Designing an antibody Fv against a bacterial ArsR-type domain

The target is a bacterial protein with an ArsR-type helix-turn-helix domain, a fold common in DNA-binding regulators. The site spans two helices and a neighbouring beta hairpin.

Target sequence: MKAKLPTEVLDQIAERFRVLAEPTRLKILNVLLGGEHTVSELVEETGLNQANVSKHLGLLRSMNFVDRRKEGLYAYYSVSDPSVGTLCDIMCGRLEAHAEEQIALLGSSD

Starting heavy and light chains: VH: EVQLQESGPSLVKPSQTLSLTCSVTGVPVDKDEWNWIRKFPGNKFEYMGYITRFGKTSYNPSLKSRISFTRDTSKNQFYLKLNSVTTEDTATYYCAIRAGEIWGAGTTVTVSS VL: DVVMTQSPVSLPVSLGDQASISCRSSQSLVDAFGDNYLHWFLQKPGQSPKLLIYKASNRASGVPDRFSGSGSGTDFTFKISRVEAEDLGVYFCFQDFEAPYTFGGGTKLEIK

Folding the sequences together gives this model.
Amino acid sequence: MKAKLPTEVLDQIAERFRVLAEPTRLKILNVLLGGEHTVSELVEETGLNQANVSKHLGLLRSMNFVDRRKEGLYAYYSVSDPSVGTLCDIMCGRLEAHAEEQIALLGSSD
Amino acid sequence: EVQLQESGPSLVKPSQTLSLTCSVTGVPVDKDEWNWIRKFPGNKFEYMGYITRFGKTSYNPSLKSRISFTRDTSKNQFYLKLNSVTTEDTATYYCAIRAGEIWGAGTTVTVSS
Amino acid sequence: DVVMTQSPVSLPVSLGDQASISCRSSQSLVDAFGDNYLHWFLQKPGQSPKLLIYKASNRASGVPDRFSGSGSGTDFTFKISRVEAEDLGVYFCFQDFEAPYTFGGGTKLEIK
């Protein structure tokens, strides 16, 4: 960072991470990274009930991680923040690196 | 434009399996969400369930052990199978798109000895 | 299950009258975005149901502006400002907020 961030900006950043730090919301985002979905599709792909899915979508929307478009009776949700995919790739890469290190350590003990 | 048409038997005996077909034109069956809804004598509707674009199904718990939906993309059809029917399953059966944005014409099924 | 209570069961009217139908749900139908998952259908004699109003207040394509819906949460109202002969039939409210999705008992609109 080029300059120190104001406390208000740090609070906003922390809230965005707090919203992402929930396995249920990550499960929803993971499905949406594959394309837009309705609530009923998210229910079936995640195994969550409809009220729970709608609540988590509201939280994700409040942080601008998802958008919705309406079409008649249905609303279609999609990932609106490109950083979501980037954060997932970074975290998955670190998990893979740790797993590879453990495999290498076990193999070298042979 | 989307059109739906139900077909199947008008009379089924108790304990048999009811099988209905919904023939779809105007949109591929694997590109939308499809529903079965039935109307009993006396104007009582029952939502039976849906099948999503991805082939996942959800059923009304009152029917869960007896009902299944499938689809055939090559014929552009989706299907209702209801096992072990009784006279209480006598109804007009409708297929629909997206929770009833458009309904089929309906087919009346009587369950009787 | 969400219980949908619709009243009246029968609504006799004269042509040109206003008609009003009530639908109440046993739980709130509003989501975190303020949308009410309550819809109104009409089934005319010998026909399949037709969507009139979706999400409490939005008219479906091709539906005349004499039809309207209002309400939020648990209390919803459907109105016809001036009844025409083609409006006769049975009106149903329907919720798709919580599975299993449920219908109201219907309101038969008929001529006095």

Numbering runs sequentially along each chain rather than following an antibody scheme. The heavy chain faces the target's acidic patch of E41, E44 and E45, plus Y74 in the hairpin. The light chain covers the helix from Q50 to R61 and the hairpin's R68, K70, G72 and L73. All structures here are computed, and every verdict on binding is a prediction from a modelled interface, not a measurement.

Step 1. Once light-chain F33E is made, the binder is predicted to grip the target about as tightly as the starting design does. In CDR-L1, F33 lies against the target's L57, G58, R61, R68 and Y77. Glutamate keeps only the two arginines but forms a salt bridge with R61, plausibly offsetting the lost packing. The mutation is not kept.

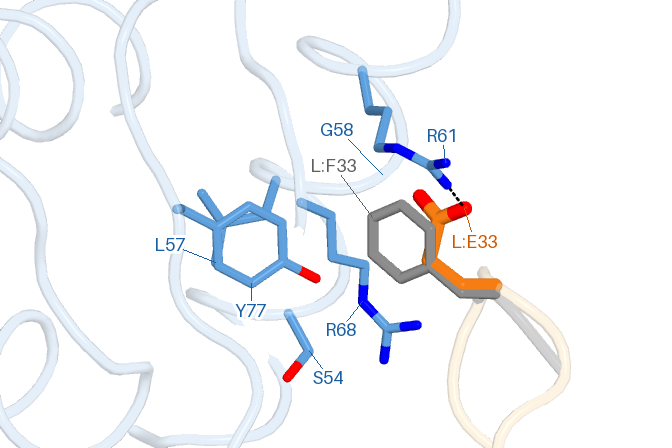
Light-chain F33E near the target's L57, R61, R68 and Y77, with the old side chain gray, the new one orange and target residues blue. Each close-up shows one of several predicted models, with close polar atoms joined by dashes; a bond that most other predictions lack is treated as absent in the text.

Step 2. Modelling heavy-chain E33F with heavy-chain A99M suggests far poorer binding, so both are dropped. E33 in CDR-H1 hydrogen-bonds to the target's S40 and Y74, and A99 in CDR-H3 rests against Y74. Phenylalanine cannot make those bonds, and two larger residues may crowd the tyrosine, but the variant has no reliable pose to check.

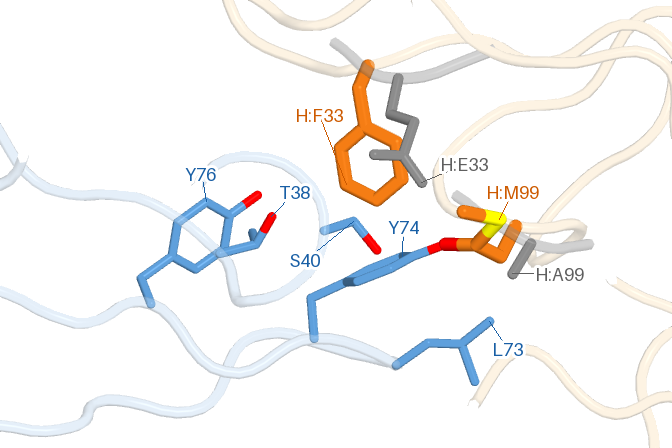
Heavy-chain E33F and A99M near the target's S40, L73 and Y74.

Step 3. Applied to the starting design, light-chain K55R is predicted to favor binding. In CDR-L2, lysine touches the target's L73. Arginine instead lies along K70 and hydrogen-bonds to the G72 backbone, while the heavy-chain A99 backbone gains a bond to Y74. The guanidinium group's bond to the hairpin turn seems to outweigh the like charge of K70. This becomes the best design so far.

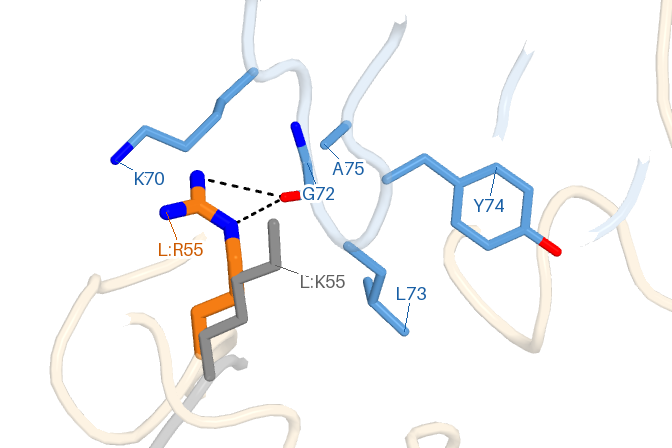
Light-chain K55R beside the target's K70, G72 and L73.

Step 4. With heavy-chain F54W and S58T in place, the binder is predicted to fall far short of the best design so far. Both are in CDR-H2, where F54 sits against the target's H37 and E41 and S58 only grazes E44. Tryptophan may be too bulky, but no dependable pose emerges and the mutations are not tested apart. Neither stays.

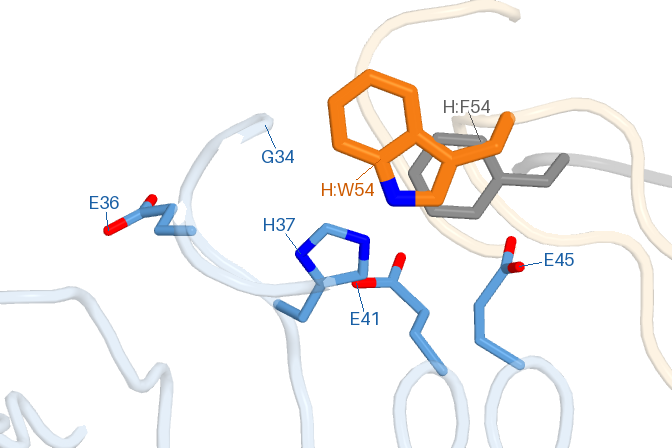
Heavy-chain F54W near the target's E36, H37 and E41.

Step 5. Relative to the best design so far, heavy-chain S58Y gives an equivalent binder in the prediction. Tyrosine, like serine, only brushes the target's E44, so the ring apparently finds little to do at this edge. Serine stays.

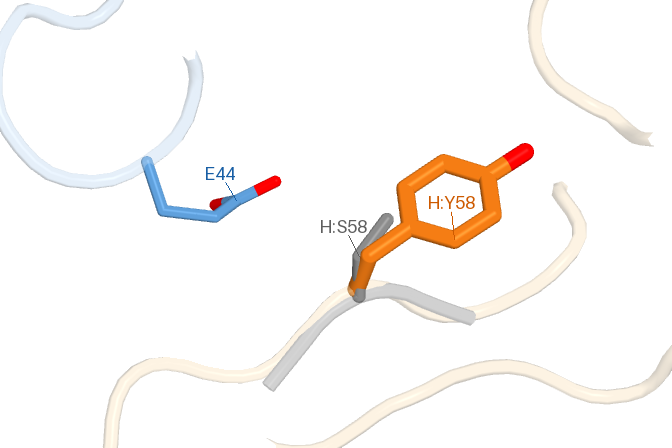
Heavy-chain S58Y and the target's E44.

Step 6. Predicted engagement of the target by the heavy-chain A99L variant is essentially unchanged. Leucine still leans on the target's Y74, although the backbone hydrogen bond to it disappears. There seems to be room for a larger aliphatic group but no net reward, and alanine stays.

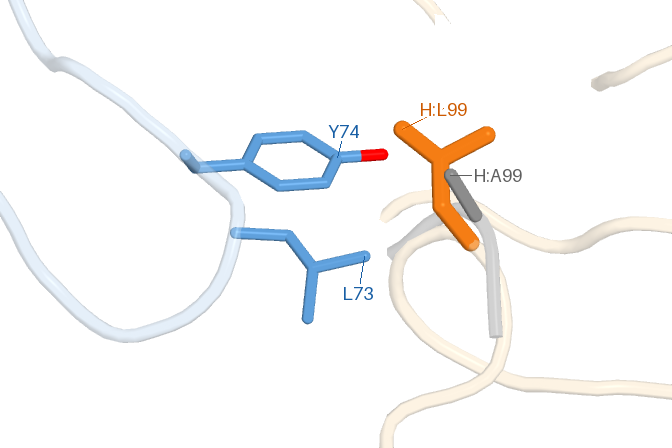
Heavy-chain A99L beside the target's L73 and Y74.

Step 7. Once heavy-chain K56R is made, the binder is expected to hold on about as tightly as the best design so far. This CDR-H2 lysine lies against the target's E44 and forms a salt bridge with E45. Arginine does both and adds packing on E45, so either positive side chain appears to serve. Lysine stays.

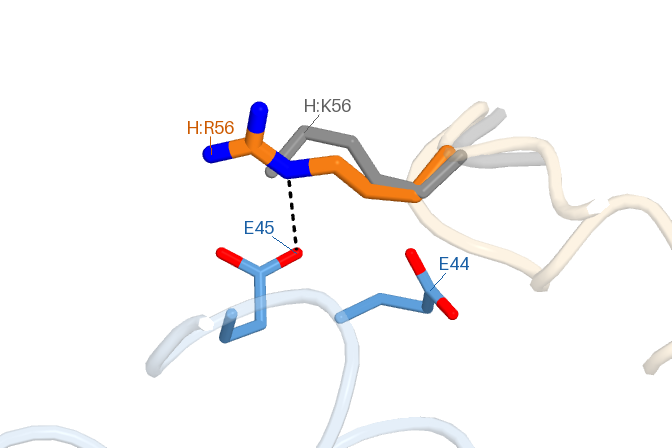
Heavy-chain K56R facing the target's E44 and E45.

Step 8. Modelling light-chain R55P with light-chain E98I suggests poorer binding. Proline loses the bond to the target's G72 and hardly reaches K70, and the heavy-chain A99 bond to Y74 goes too. In CDR-L3, E98 only skims Q50 and A51, and isoleucine makes no lasting contact. Losing the arginine is the likelier cause, though it is not isolated. Both are discarded.

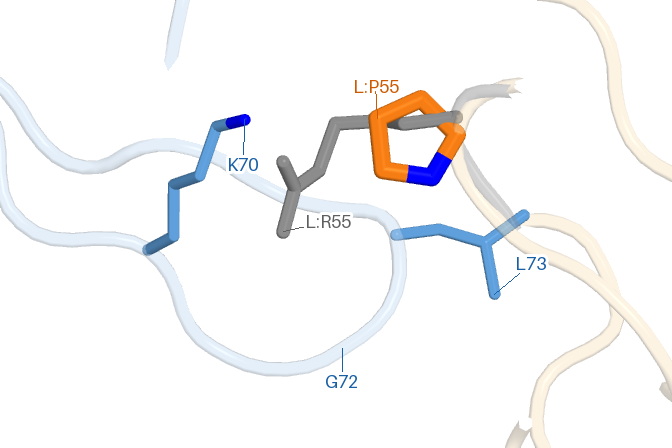
Light-chain R55P near the target's K70, G72 and L73.

Step 9. Applied together, heavy-chain R53H and light-chain R55N strongly disfavor binding in the prediction, and neither is kept. R53 in CDR-H2 forms a salt bridge with the target's E41 and hydrogen-bonds to the E36 backbone, while R55 holds the hairpin turn. Both replacements are shorter and largely uncharged, so two anchors may go at once. There is no trustworthy pose to confirm it.

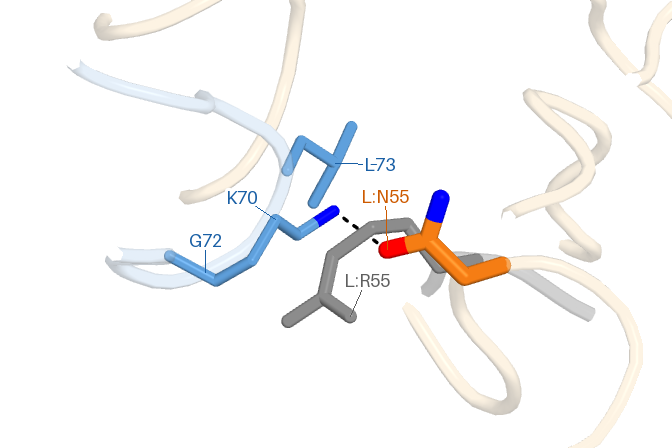
Light-chain R55N near the target's K70, G72 and L73.

Step 10. With light-chain D31L and R55I in place, the binder is predicted to underperform the best design so far. In CDR-L1, leucine trades a salt bridge with the target's R68 for packing on V39 and S54, and light-chain F33 shifts from L57 and G58 toward V66 and D67. Isoleucine still touches K70 but cannot bond to G72. The new packing apparently fails to repay two lost polar contacts, so both mutations go.

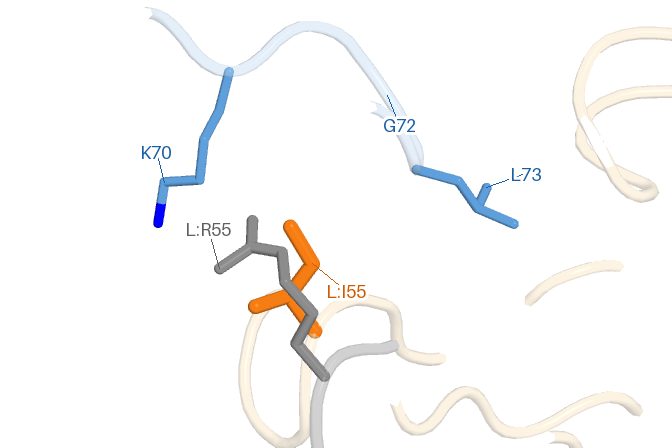
Light-chain R55I near the target's K70, G72 and L73.

Step 11. Relative to the best design so far, heavy-chain T52K makes a far poorer predicted binder and is rejected. This CDR-H2 threonine sits against the target's E41. Lysine looks attractive beside so many glutamates, yet the variant finds no convincing pose. My inference is that the long side chain does not fit, whatever its charge.

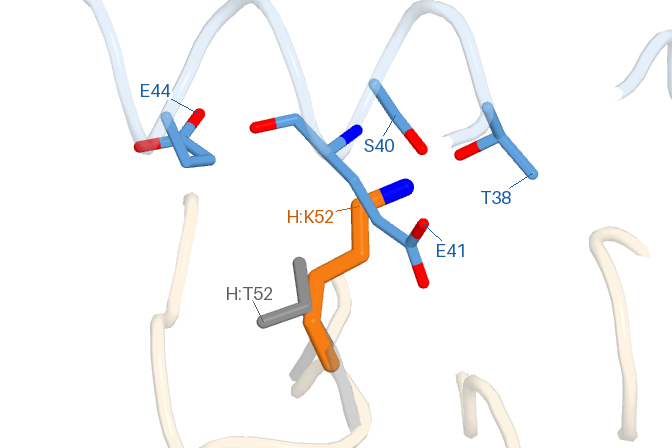
Heavy-chain T52K laid onto the earlier design's pose, near the target's T38, S40, E41 and E44.

Step 12. Predicted engagement by the variant with light-chain Y37H and D96S strengthens, making it the best design so far. In CDR-L1, Y37 grazes the target's R68, L73 and A75, and histidine grazes only L73. In CDR-L3, serine keeps aspartate's backbone hydrogen bond to Q50. The heavy-chain A99 bond to Y74 is lost. These contacts do not explain the gain, and neither mutation can claim it alone.

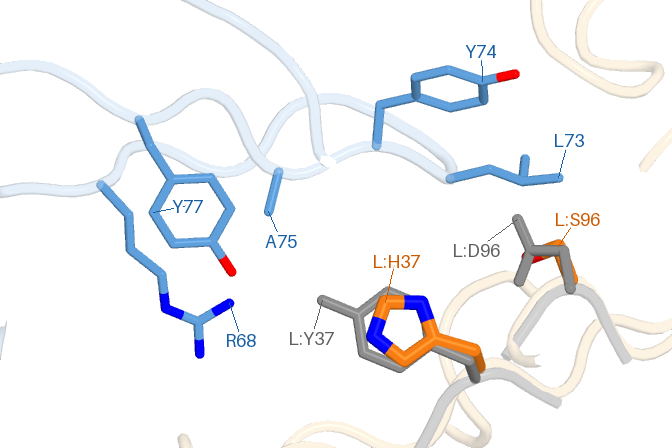
Light-chain D96S and Y37H with the target's R68, L73, Y74 and A75.

Step 13. Once heavy-chain S58Y and light-chain E98P are made, the binder is predicted to grip more tightly than the best design so far, and both carry forward. Each new residue makes only glancing contact, tyrosine with the target's E44 and proline with Q50. However, light-chain F97 exchanges a backbone bond to Q50 for packing on Q50, A51 and S54. Proline may shape CDR-L3 to allow this. S58Y was neutral in step 5, but on an earlier design, so the credit remains uncertain.

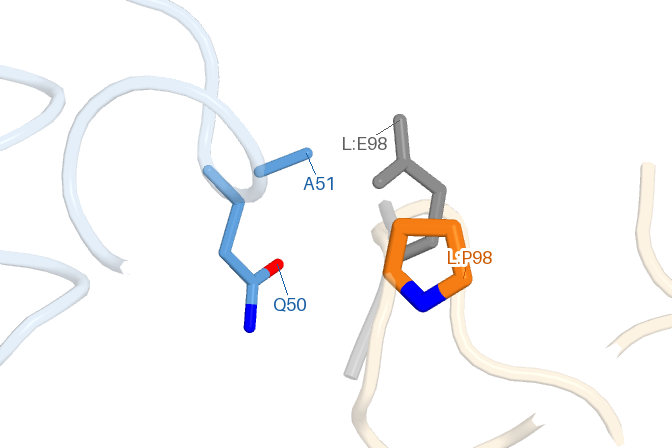
Light-chain E98P beside the target's Q50 and A51.

Step 14. Modelling heavy-chain R53G with light-chain A99M suggests much poorer binding, and both are dropped. Glycine removes the side chain that reaches the target's E36 and E41. Light-chain A99 in CDR-L3 bonds to Q50 through its backbone, which a bulky methionine could displace. With no reliable pose, either could be responsible.

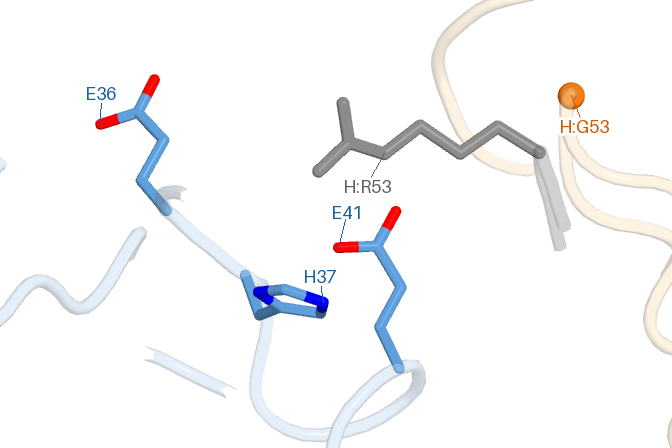
Heavy-chain R53G near the target's E36, H37 and E41.

Step 15. Applied to the best design so far, heavy-chain T57A with heavy-chain A99L is predicted to be binding-neutral. Position 57 in CDR-H2 just skims the target's E44 either way. Leucine adds contact with L73 and a backbone bond to Y74, but light-chain L51 loses L73, so the packing may simply be redistributed. Neither is adopted.

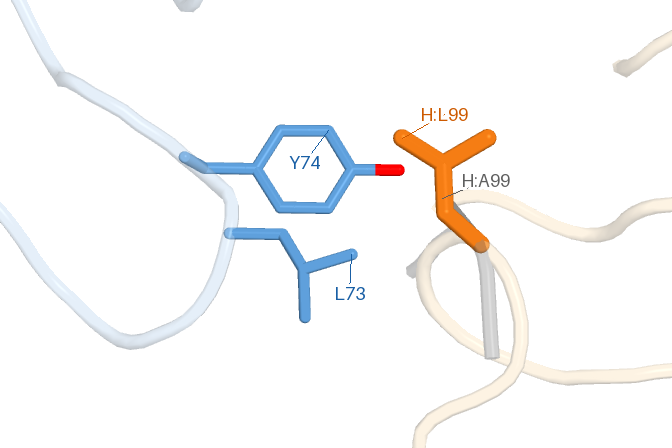
Heavy-chain A99L with the target's L73 and Y74.

Step 16. With heavy-chain R53Y and light-chain H39R in place, the binder is predicted to trail the best design so far by a wide margin. Tyrosine cannot form a salt bridge with the target's E41, and arginine puts a long, charged group where H39 in CDR-L1 meets the hydrophobic L73. Both are plausible liabilities, though the pose is too uncertain to tell. Neither is kept.

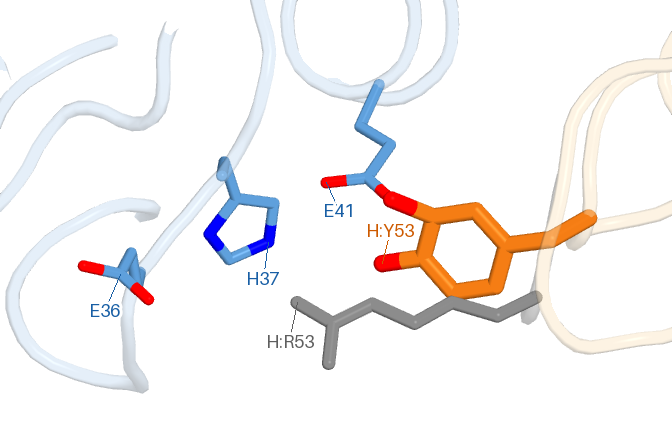
Heavy-chain R53Y near the target's E36, H37 and E41.

Step 17. Relative to the best design so far, heavy-chain E33M with light-chain Y101I gives a far poorer predicted binder, so both are rejected. Methionine still touches the target's Y74 but loses the hydrogen bonds to it and S40. Y101 in CDR-L3 by now only brushes Q50, and isoleucine has no stable contact. Light-chain A32 also loses a backbone bond to S54, and light-chain F97 leaves A51. As in step 2, replacing E33 is a suspect, but it is not isolated.

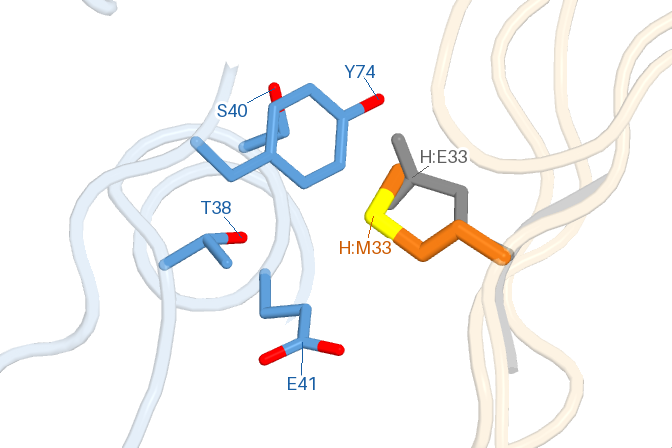
Heavy-chain E33M near the target's S40, E41 and Y74.

Step 18. Predicted engagement by the variant with heavy-chain R98K and light-chain F33Y weakens. In CDR-H3, lysine keeps arginine's contact with the target's Y74 and adds a salt bridge with E71. Tyrosine keeps phenylalanine's packing and adds hydrogen bonds to the L57 and G58 backbone. The contacts do not explain the decline, although burying a hydroxyl can cost more than its bonds return. Both are discarded.

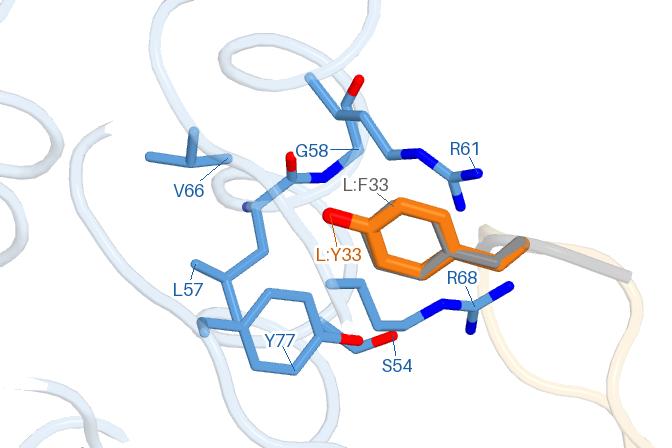
Light-chain F33Y near the target's L57, G58, R61, R68 and Y77.

The best design overall comes from step 13 and carries heavy-chain S58Y and light-chain Y37H, K55R, D96S and E98P. It is predicted to bind far better than the start, with moderate confidence in the modelled interface.

Final sequences: VH: EVQLQESGPSLVKPSQTLSLTCSVTGVPVDKDEWNWIRKFPGNKFEYMGYITRFGKTYYNPSLKSRISFTRDTSKNQFYLKLNSVTTEDTATYYCAIRAGEIWGAGTTVTVSS VL: DVVMTQSPVSLPVSLGDQASISCRSSQSLVDAFGDNHLHWFLQKPGQSPKLLIYRASNRASGVPDRFSGSGSGTDFTFKISRVEAEDLGVYFCFQSFPAPYTFGGGTKLEIK

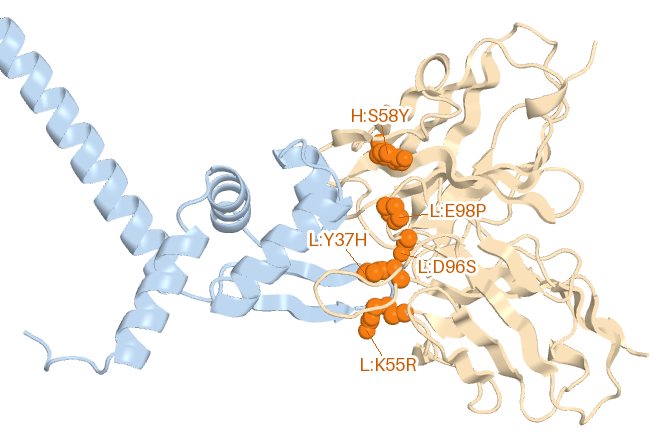
The whole final complex, with the target pale blue, the binder pale orange and side chains that differ from the start as orange spheres.

So what does this target want? On its acidic face, the predictions favor a compact residue at heavy-chain 52, arginine at 53 for the target's E36 and E41, phenylalanine at 54 against H37, and lysine or arginine at 56 for E45. They also favor heavy-chain E33 bonding to the target's S40 and Y74, while heavy-chain 99 accepts alanine or leucine. The case for E33, R53 and F54 rests on paired mutations.

At the hairpin, the predictions favor light-chain R55 reaching the G72 backbone, light-chain D31 and D35 opposite R68 and K70, and uncharged packing around L73. Along the Q50 to R61 helix, light-chain 33 takes phenylalanine or glutamate, and the favored CDR-L3 has S96, F97 and P98, with H37 in CDR-L1.

Avoid a long side chain at heavy-chain 52, and be wary of trading salt bridges or hydrogen bonds for nonpolar bulk. Extra contacts alone do not guarantee better predicted binding.